Mutational analysis of a nanobody against a bacterial VOC domain-containing protein

The target was a bacterial VOC domain-containing protein, with the sequence: MKIEHIALWTKDIERLKGFYIKYFDATANLKYENKTKRFESYFLSFDSGCRLEIMQKSSIPDNKNDSIEEYIGLIHFAISVGEKGAVDSLTELLRSDGYTIISEPRTTGDGYYESVVLDPDENRIEITI

The starting binder was a nanobody, numbered sequentially along the chain as shown: QLQLVESGGGLVQPGGSLRLSCEASGFTYSLRQIYWYRQAPGKQRELVAFILLAGLTLYADSVKGRFTISRDNAKNTVYLQMNSLRPEDTAIYYCAKRNGDSRSGDKYWGKGTPVTVSS

Modelled complex:
Amino acid sequence: MKIEHIALWTKDIERLKGFYIKYFDATANLKYENKTKRFESYFLSFDSGCRLEIMQKSSIPDNKNDSIEEYIGLIHFAISVGEKGAVDSLTELLRSDGYTIISEPRTTGDGYYESVVLDPDENRIEITI
Amino acid sequence: QLQLVESGGGLVQPGGSLRLSCEASGFTYSLRQIYWYRQAPGKQRELVAFILLAGLTLYADSVKGRFTISRDNAKNTVYLQMNSLRPEDTAIYYCAKRNGDSRSGDKYWGKGTPVTVSS
């Protein structure tokens, strides 16, 4: 068994799609629309098999997550960028483009190198080797 | 099977320019992220630049403003335009593609193209 995808609600599906395409090398499938339910979705593919589903529906309220405080549940997802220099460069580009850096690049206790940033909907992305 | 072939290296005077090419074959679809590395004699291989499928470019501080990475997706080719070359840029230059399932950053490597900057 493997995780086939994880899903996110967004308040602006085209903005979120553009973010993952631009910074994380994603490709999107054809948009799914259900006009009766006012629902839209994309599947975003990466170089790996795990996909990211992004969804928008007008009835979904804003998130109640705290971008600073941590709670029980899903906390982040990780995107591997292959090496330390790529972690540093992408983190700095995201900072310069106005995105929030939650955690600066550092070596973890288990020997990985990573930073944490927020996507446009304030989901935590771990940028790792 | 995936192959990466670098070309365009050579001997150049300080302040000169070279354009490196990395031609890829054996992919089932468009290239994704492609990297340029270099290795000077007696030193570790270091990242120079990389480019994503959508055209985002990132550079090492040592080459910013002098080097430009670009891609032609129709030709499966990535370029490194190197301007204002310095003796410190002398190295073997490699292109690489990341193995997407590897957390350790495993890459498919070309054989390299040597660049010598000297008067």

All structures and effects on binding described here were computed predictions, not measurements.

1. Once F50D and L58R were introduced into CDR2, the predicted interaction with the target weakened relative to the starting design, which was the first reference (the best design so far). Binder F50 had rested on target A86, and binder L58 on S89, L90 and L93 of the same target helix. The variant could not be placed reliably on the target, so its contacts were unknown. Setting two charges against a largely nonpolar surface was a plausible cause, although their effects could not be separated.

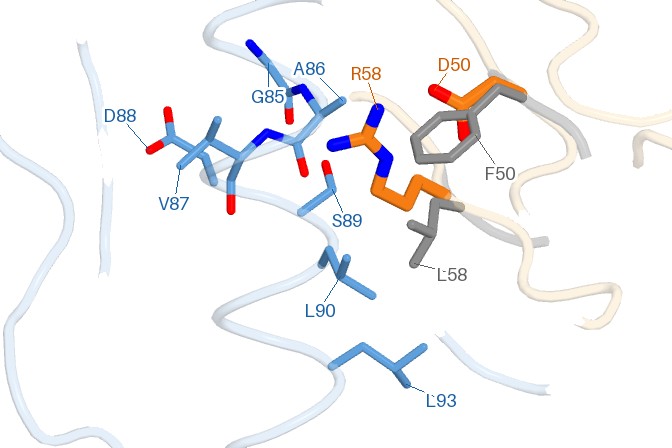
L58R and F50D are overlaid on the reference pose near target A86, S89, L90 and L93, with old side chains gray, new ones orange and target residues blue. In every panel, a dashed line is a polar contact in that particular model; a bond that most other predictions lack is treated as absent in the text.

2. In the L56F and D101Y variant, predicted recognition of the target was far poorer than in the reference. Binder L56, in CDR2, had fitted against target K22, Y23 and L93, while binder D101, in CDR3, had only grazed target S48. No dependable binding mode emerged. Either aromatic ring may have been too bulky for its site, and neither mutation was kept.

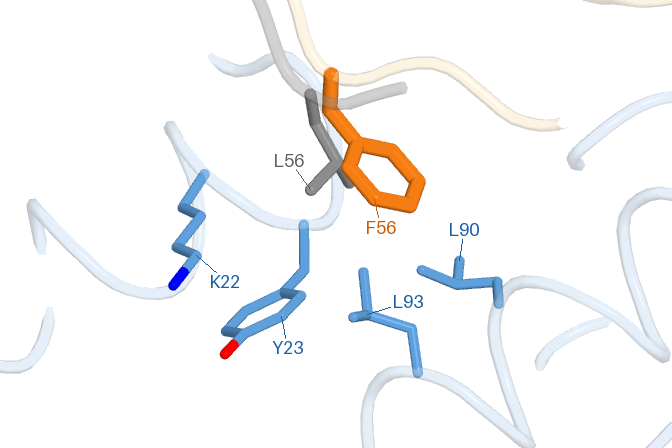
L56F is shown with target K22, Y23, L90 and L93.

3. With D101Y and R103V applied to CDR3, modelled binding was greatly reduced. Binder R103 had lain against target Y112 and hydrogen-bonded to target T128. The new geometry was uncertain, but valine has neither the reach of arginine nor its side-chain hydrogen-bond donors. Because D101Y also appeared in the previous variant, a tyrosine near target S48 could equally have contributed to both declines.

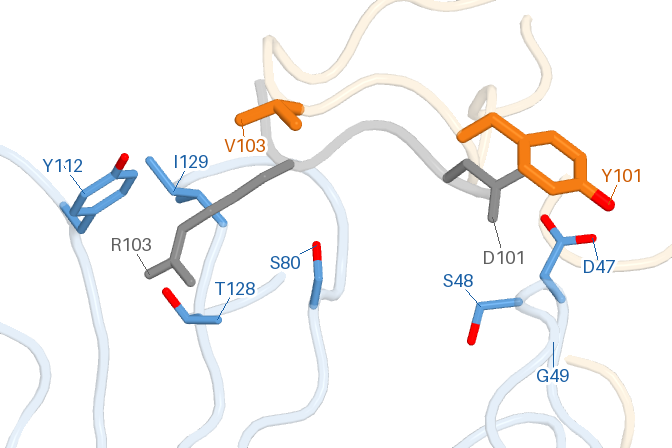
R103V and D101Y are overlaid on the reference pose near target S48, Y112 and T128.

4. With R32L and R98Y, the predicted affinity of the binder fell sharply. In CDR1, R32 had hydrogen-bonded to target T27 and the backbone of target D25, while lying against target F46 and D47. In CDR3, R98 had hydrogen-bonded to target S80 and contacted target G82. The variant had no trustworthy pose. Leucine cannot make side-chain hydrogen bonds and tyrosine is stiffer than arginine, so polar anchoring may have suffered at either site. The starting design remained the reference.

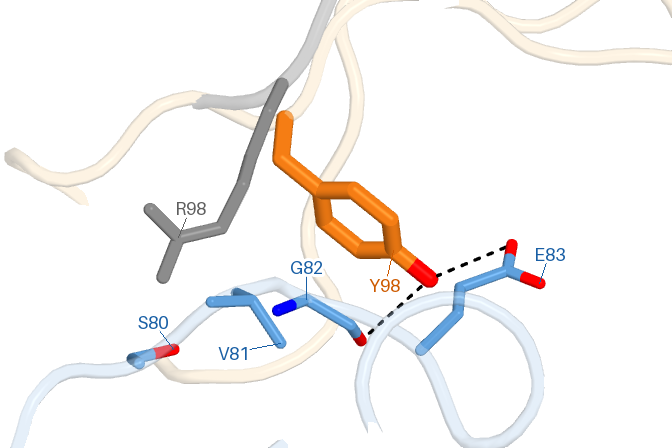
R98Y is shown with target S80, V81, G82 and E83.

5. Variant Q33M had a much higher predicted affinity than the reference. This CDR1 residue hydrogen-bonded to target D25 through its backbone, and the bond survived the change of side chain. Elsewhere, binder F50 gained contact with target S89 and binder K107 bonded to the backbone of target G82, while binder R98 lost part of its hold on target S80. Methionine is similar in length to glutamine but cheaper to remove from water, which may have suited the site, although its own contacts did not explain so large a gain. Q33M was carried forward in the new reference.

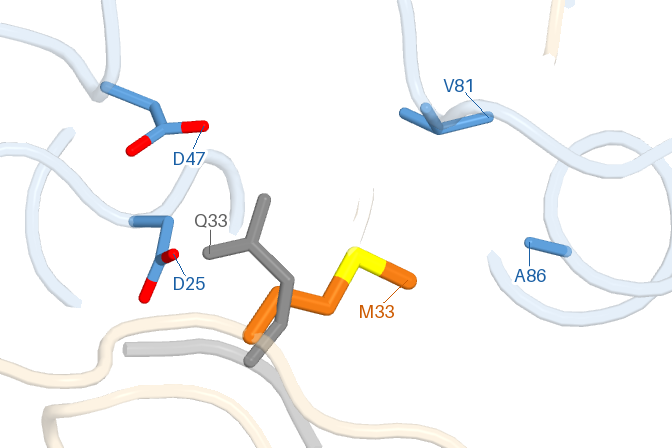
Q33M is shown with target D25, D47, V81 and A86.

6. Once L56Q was introduced, the computed interaction weakened greatly. The CDR2 leucine had bridged two target helices, touching K22 and Y23 on one and L93 on the other. Glutamine retained only the L93 contact. Its polar amide was probably a poor substitute for a branched hydrocarbon between these side chains.

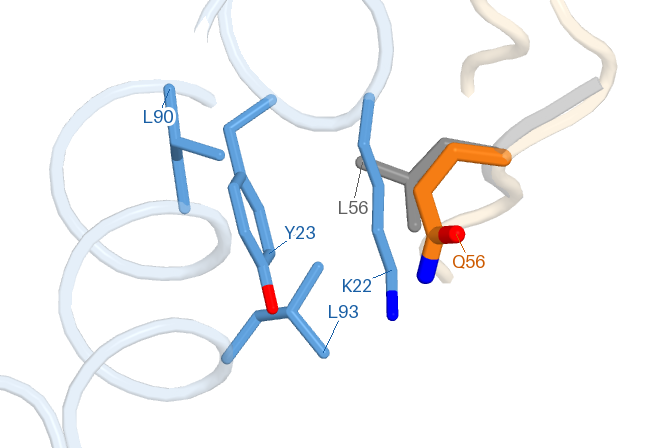
L56Q is shown with target K22, Y23, L90 and L93.

7. In the Y35F and G100P variant, predicted recognition of the target improved over the reference. In CDR1, Y35 had hydrogen-bonded to the backbone of target V81, whereas F35, lacking the hydroxyl, leaned on target E83. In CDR3, P100 preserved the backbone hydrogen bond that glycine had made to target S48 and added packing against target D47 and S48. Binder K107 also gained a salt bridge to target E83. The added contacts, perhaps helped by a stiffer proline-containing loop, may have outweighed the lost hydrogen bond. Neither mutation could be credited alone, and both entered the reference.

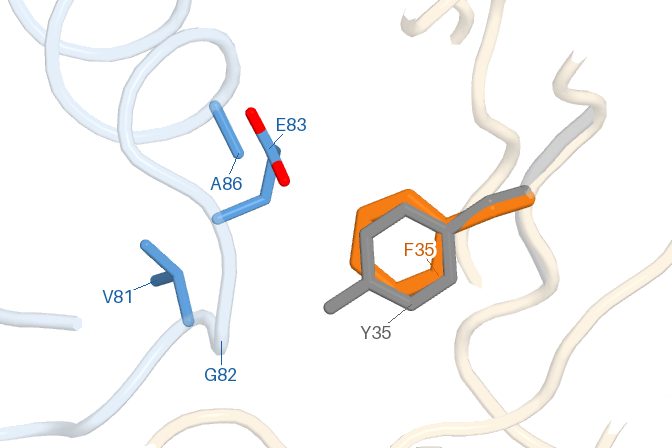
Y35F is shown with target V81, G82, E83 and A86.

8. With L52Y applied to CDR2, binding was predicted to be reduced. Leucine had contacted target Y23 and D25. Tyrosine reached target K22 and F24 as well and hydrogen-bonded to the Y23 backbone, and binder R98 gained a bond to target S80. However, binder R32, L56 and L58 lost their packing against target D25, Y23 and L90, respectively. The larger ring appeared to gain its contacts at the expense of other interface residues, and it was not kept.

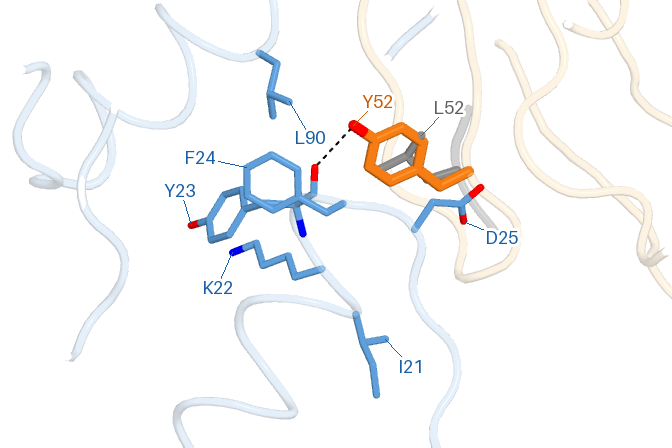
L52Y is shown with target K22, Y23, F24 and D25.

9. With F50Y and L52I, the expected affinity for the target fell steeply. In the reference, these CDR2 residues had met target A86 (F50) and target Y23 and D25 (L52). No reliable complex was obtained for the variant. Both mutations were chemically conservative, but an added hydroxyl or a branch moved closer to the backbone could have disturbed a close fit.

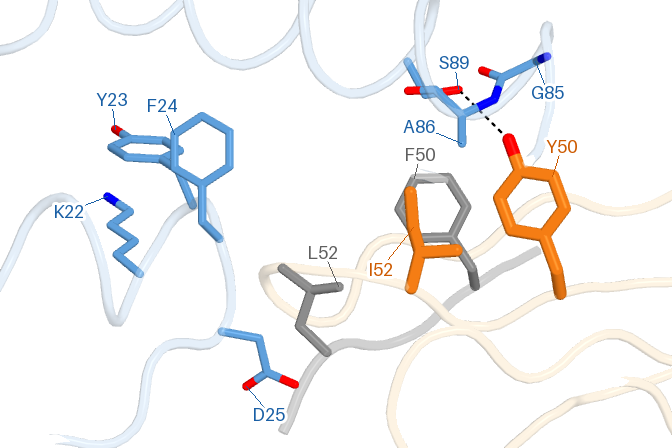
F50Y and L52I are shown with target Y23, D25, A86 and S89.

10. Variant L52V had a far lower predicted affinity than the reference. Valine, one carbon shorter than leucine, still met target D25 but no longer reached target Y23. Taken with L52Y, this suggested a narrow size preference at binder position 52, where leucine was long enough to reach Y23 without displacing other binder residues.

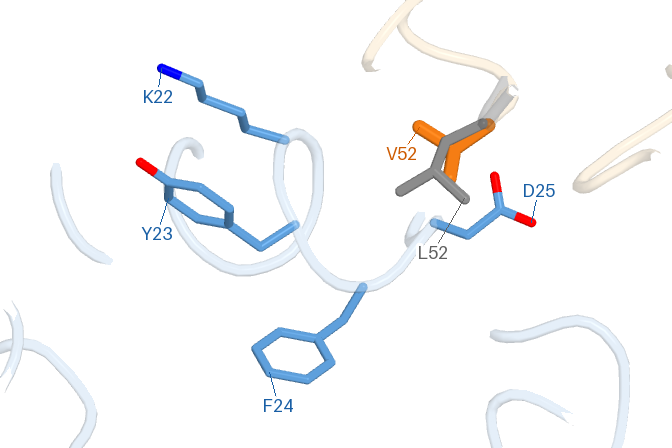
L52V is shown with target K22, Y23, F24 and D25.

11. Once R32N and G105A were introduced, the modelled interaction became much weaker. Binder R32 had hydrogen-bonded to target T27 and the backbones of target D25 and S45, and had lain against target D25, F46 and D47. Binder G105, in CDR3, had only brushed target G82 and I129. The variant's position on the target was unresolved. Asparagine, although polar, was probably too short to span the arginine's network, but a cost from restricting the loop at G105 could not be excluded.

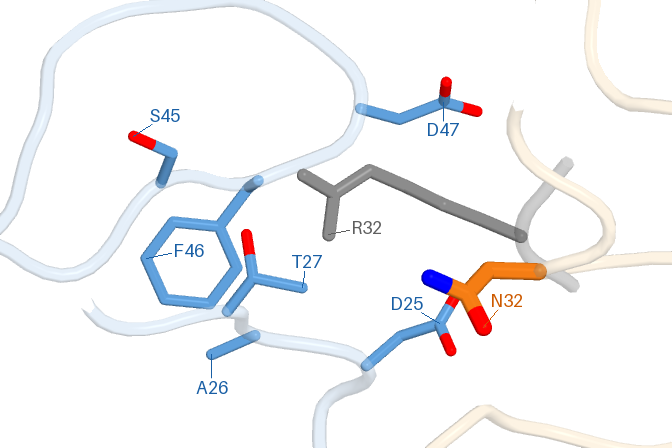
R32N is overlaid on the reference pose near target D25, T27, S45, F46 and D47.

12. In the S30I and T57A variant, computed recognition of the target was better than in the reference. Neither original residue had made a persistent target contact. I30, in CDR1, lightly touched target T27, and A57, in CDR2, still had no stable partner. Binder R32 gained packing against target T27, however, as did binder M33 against target V81. The benefit may therefore have been indirect, arising from how the loops settled, and could not be assigned to either mutation. Both were carried into the new reference.

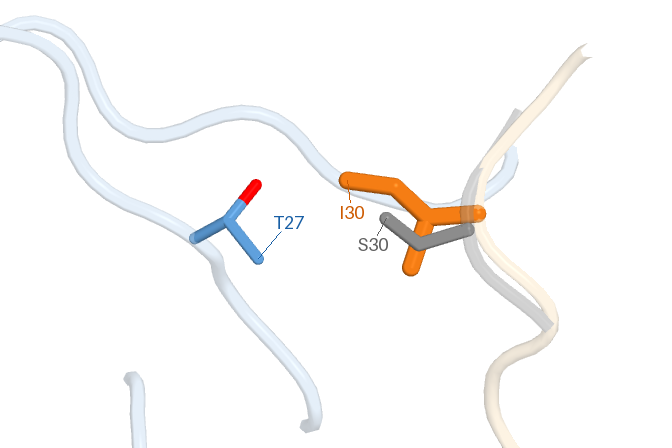
S30I is shown with target T27.

13. With F50V and L53K applied to CDR2, predicted binding was greatly reduced. V50 lost the contact that phenylalanine had made with target A86, whereas K53 kept leucine's backbone hydrogen bond to target D25. Binder L56 and R98 gained contacts with target K22 and S80, respectively, and binder R32 lost its packing against target T27. Removal of the large ring was a likely cause, although the new charge at position 53 was not tested separately.

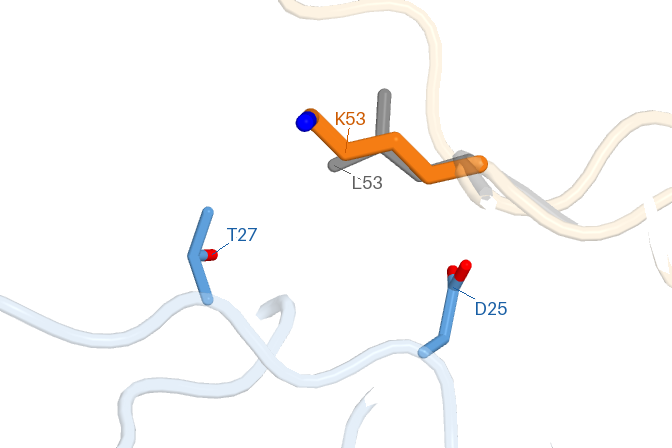
L53K is shown with target D25 and T27.

14. With L52S and L58N, the predicted affinity fell far below that of the reference. Binder S52 lost target Y23 and scarcely reached target D25. Binder N58 contacted and hydrogen-bonded to target S89 but gave up target L90 and L93. Binder F50 and L53 gained some packing, while binder R32, M33 and Y37 lost some. A new hydrogen bond apparently could not repay the loss of nonpolar surface from two CDR2 leucines.

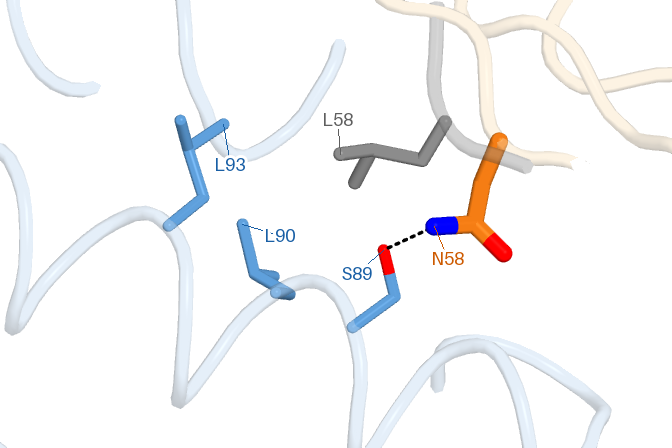
L58N is shown with target S89, L90 and L93.

15. The variant carrying S104I and K107L in CDR3 had a much lower predicted affinity than the reference. Binder K107 had formed a salt bridge with target E83 and a hydrogen bond to the backbone of target G82, and binder S104 had just reached target I129. Neither replacement held a lasting target contact. Binder R32 and L58 also lost packing, although binder F50 and R98 each gained a contact. Loss of the lysine's charged amine was the most evident explanation, but S104I may have shared in the effect. The reference was retained.

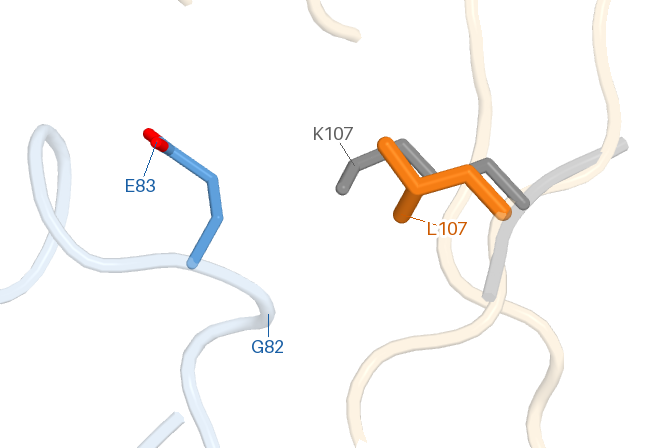
K107L is shown with target G82 and E83.

The best design of the series was variant 12, which carried S30I, Q33M, Y35F, T57A and G100P. Its predicted binding was far better than that of the starting design, and its interface was modelled with confidence.

Its sequence was: QLQLVESGGGLVQPGGSLRLSCEASGFTYILRMIFWYRQAPGKQRELVAFILLAGLALYADSVKGRFTISRDNAKNTVYLQMNSLRPEDTAIYYCAKRNPDSRSGDKYWGKGTPVTVSS

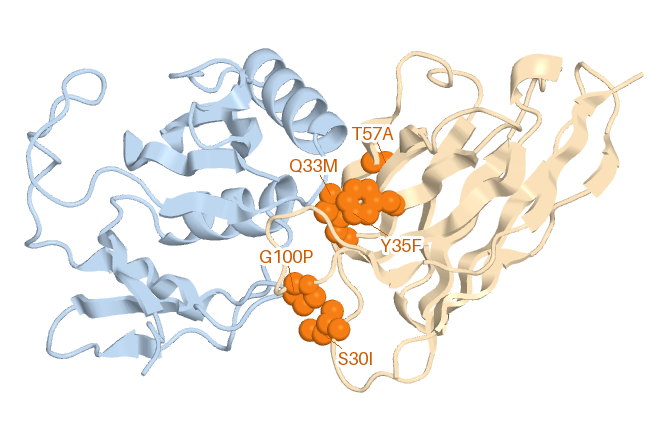
The final complex is shown with the target pale blue, the binder pale orange and the side chains that differ from the starting design as orange spheres.

Overall, the predictions favored a binder that presented closely fitted nonpolar CDR2 side chains to the target helices: F50 against target A86, L52 against target Y23 and the nearby D25, L56 between target Y23 and L93, and L58 against target S89, L90 and L93. Single mutations supported leucine at positions 52 and 56 and methionine at 33. The evidence for F50 and L58 came only from paired mutations, as did that for I30, F35, A57 and P100.

Around this patch, the favored designs kept long basic side chains. Binder R32 engaged target D25 and T27, binder K97 and R98 paired with target D47, binder R103 met target Y112 and T128, and binder K107 paired with target E83. Framework residues Y37 and L47 also contacted target E83 but, like K97, were never varied. The predictions argued against shrinking or enlarging binder L52, placing polar or charged groups on the nonpolar CDR2 face and, on the evidence of paired mutations, replacing the basic anchors or putting tyrosine at binder position 101.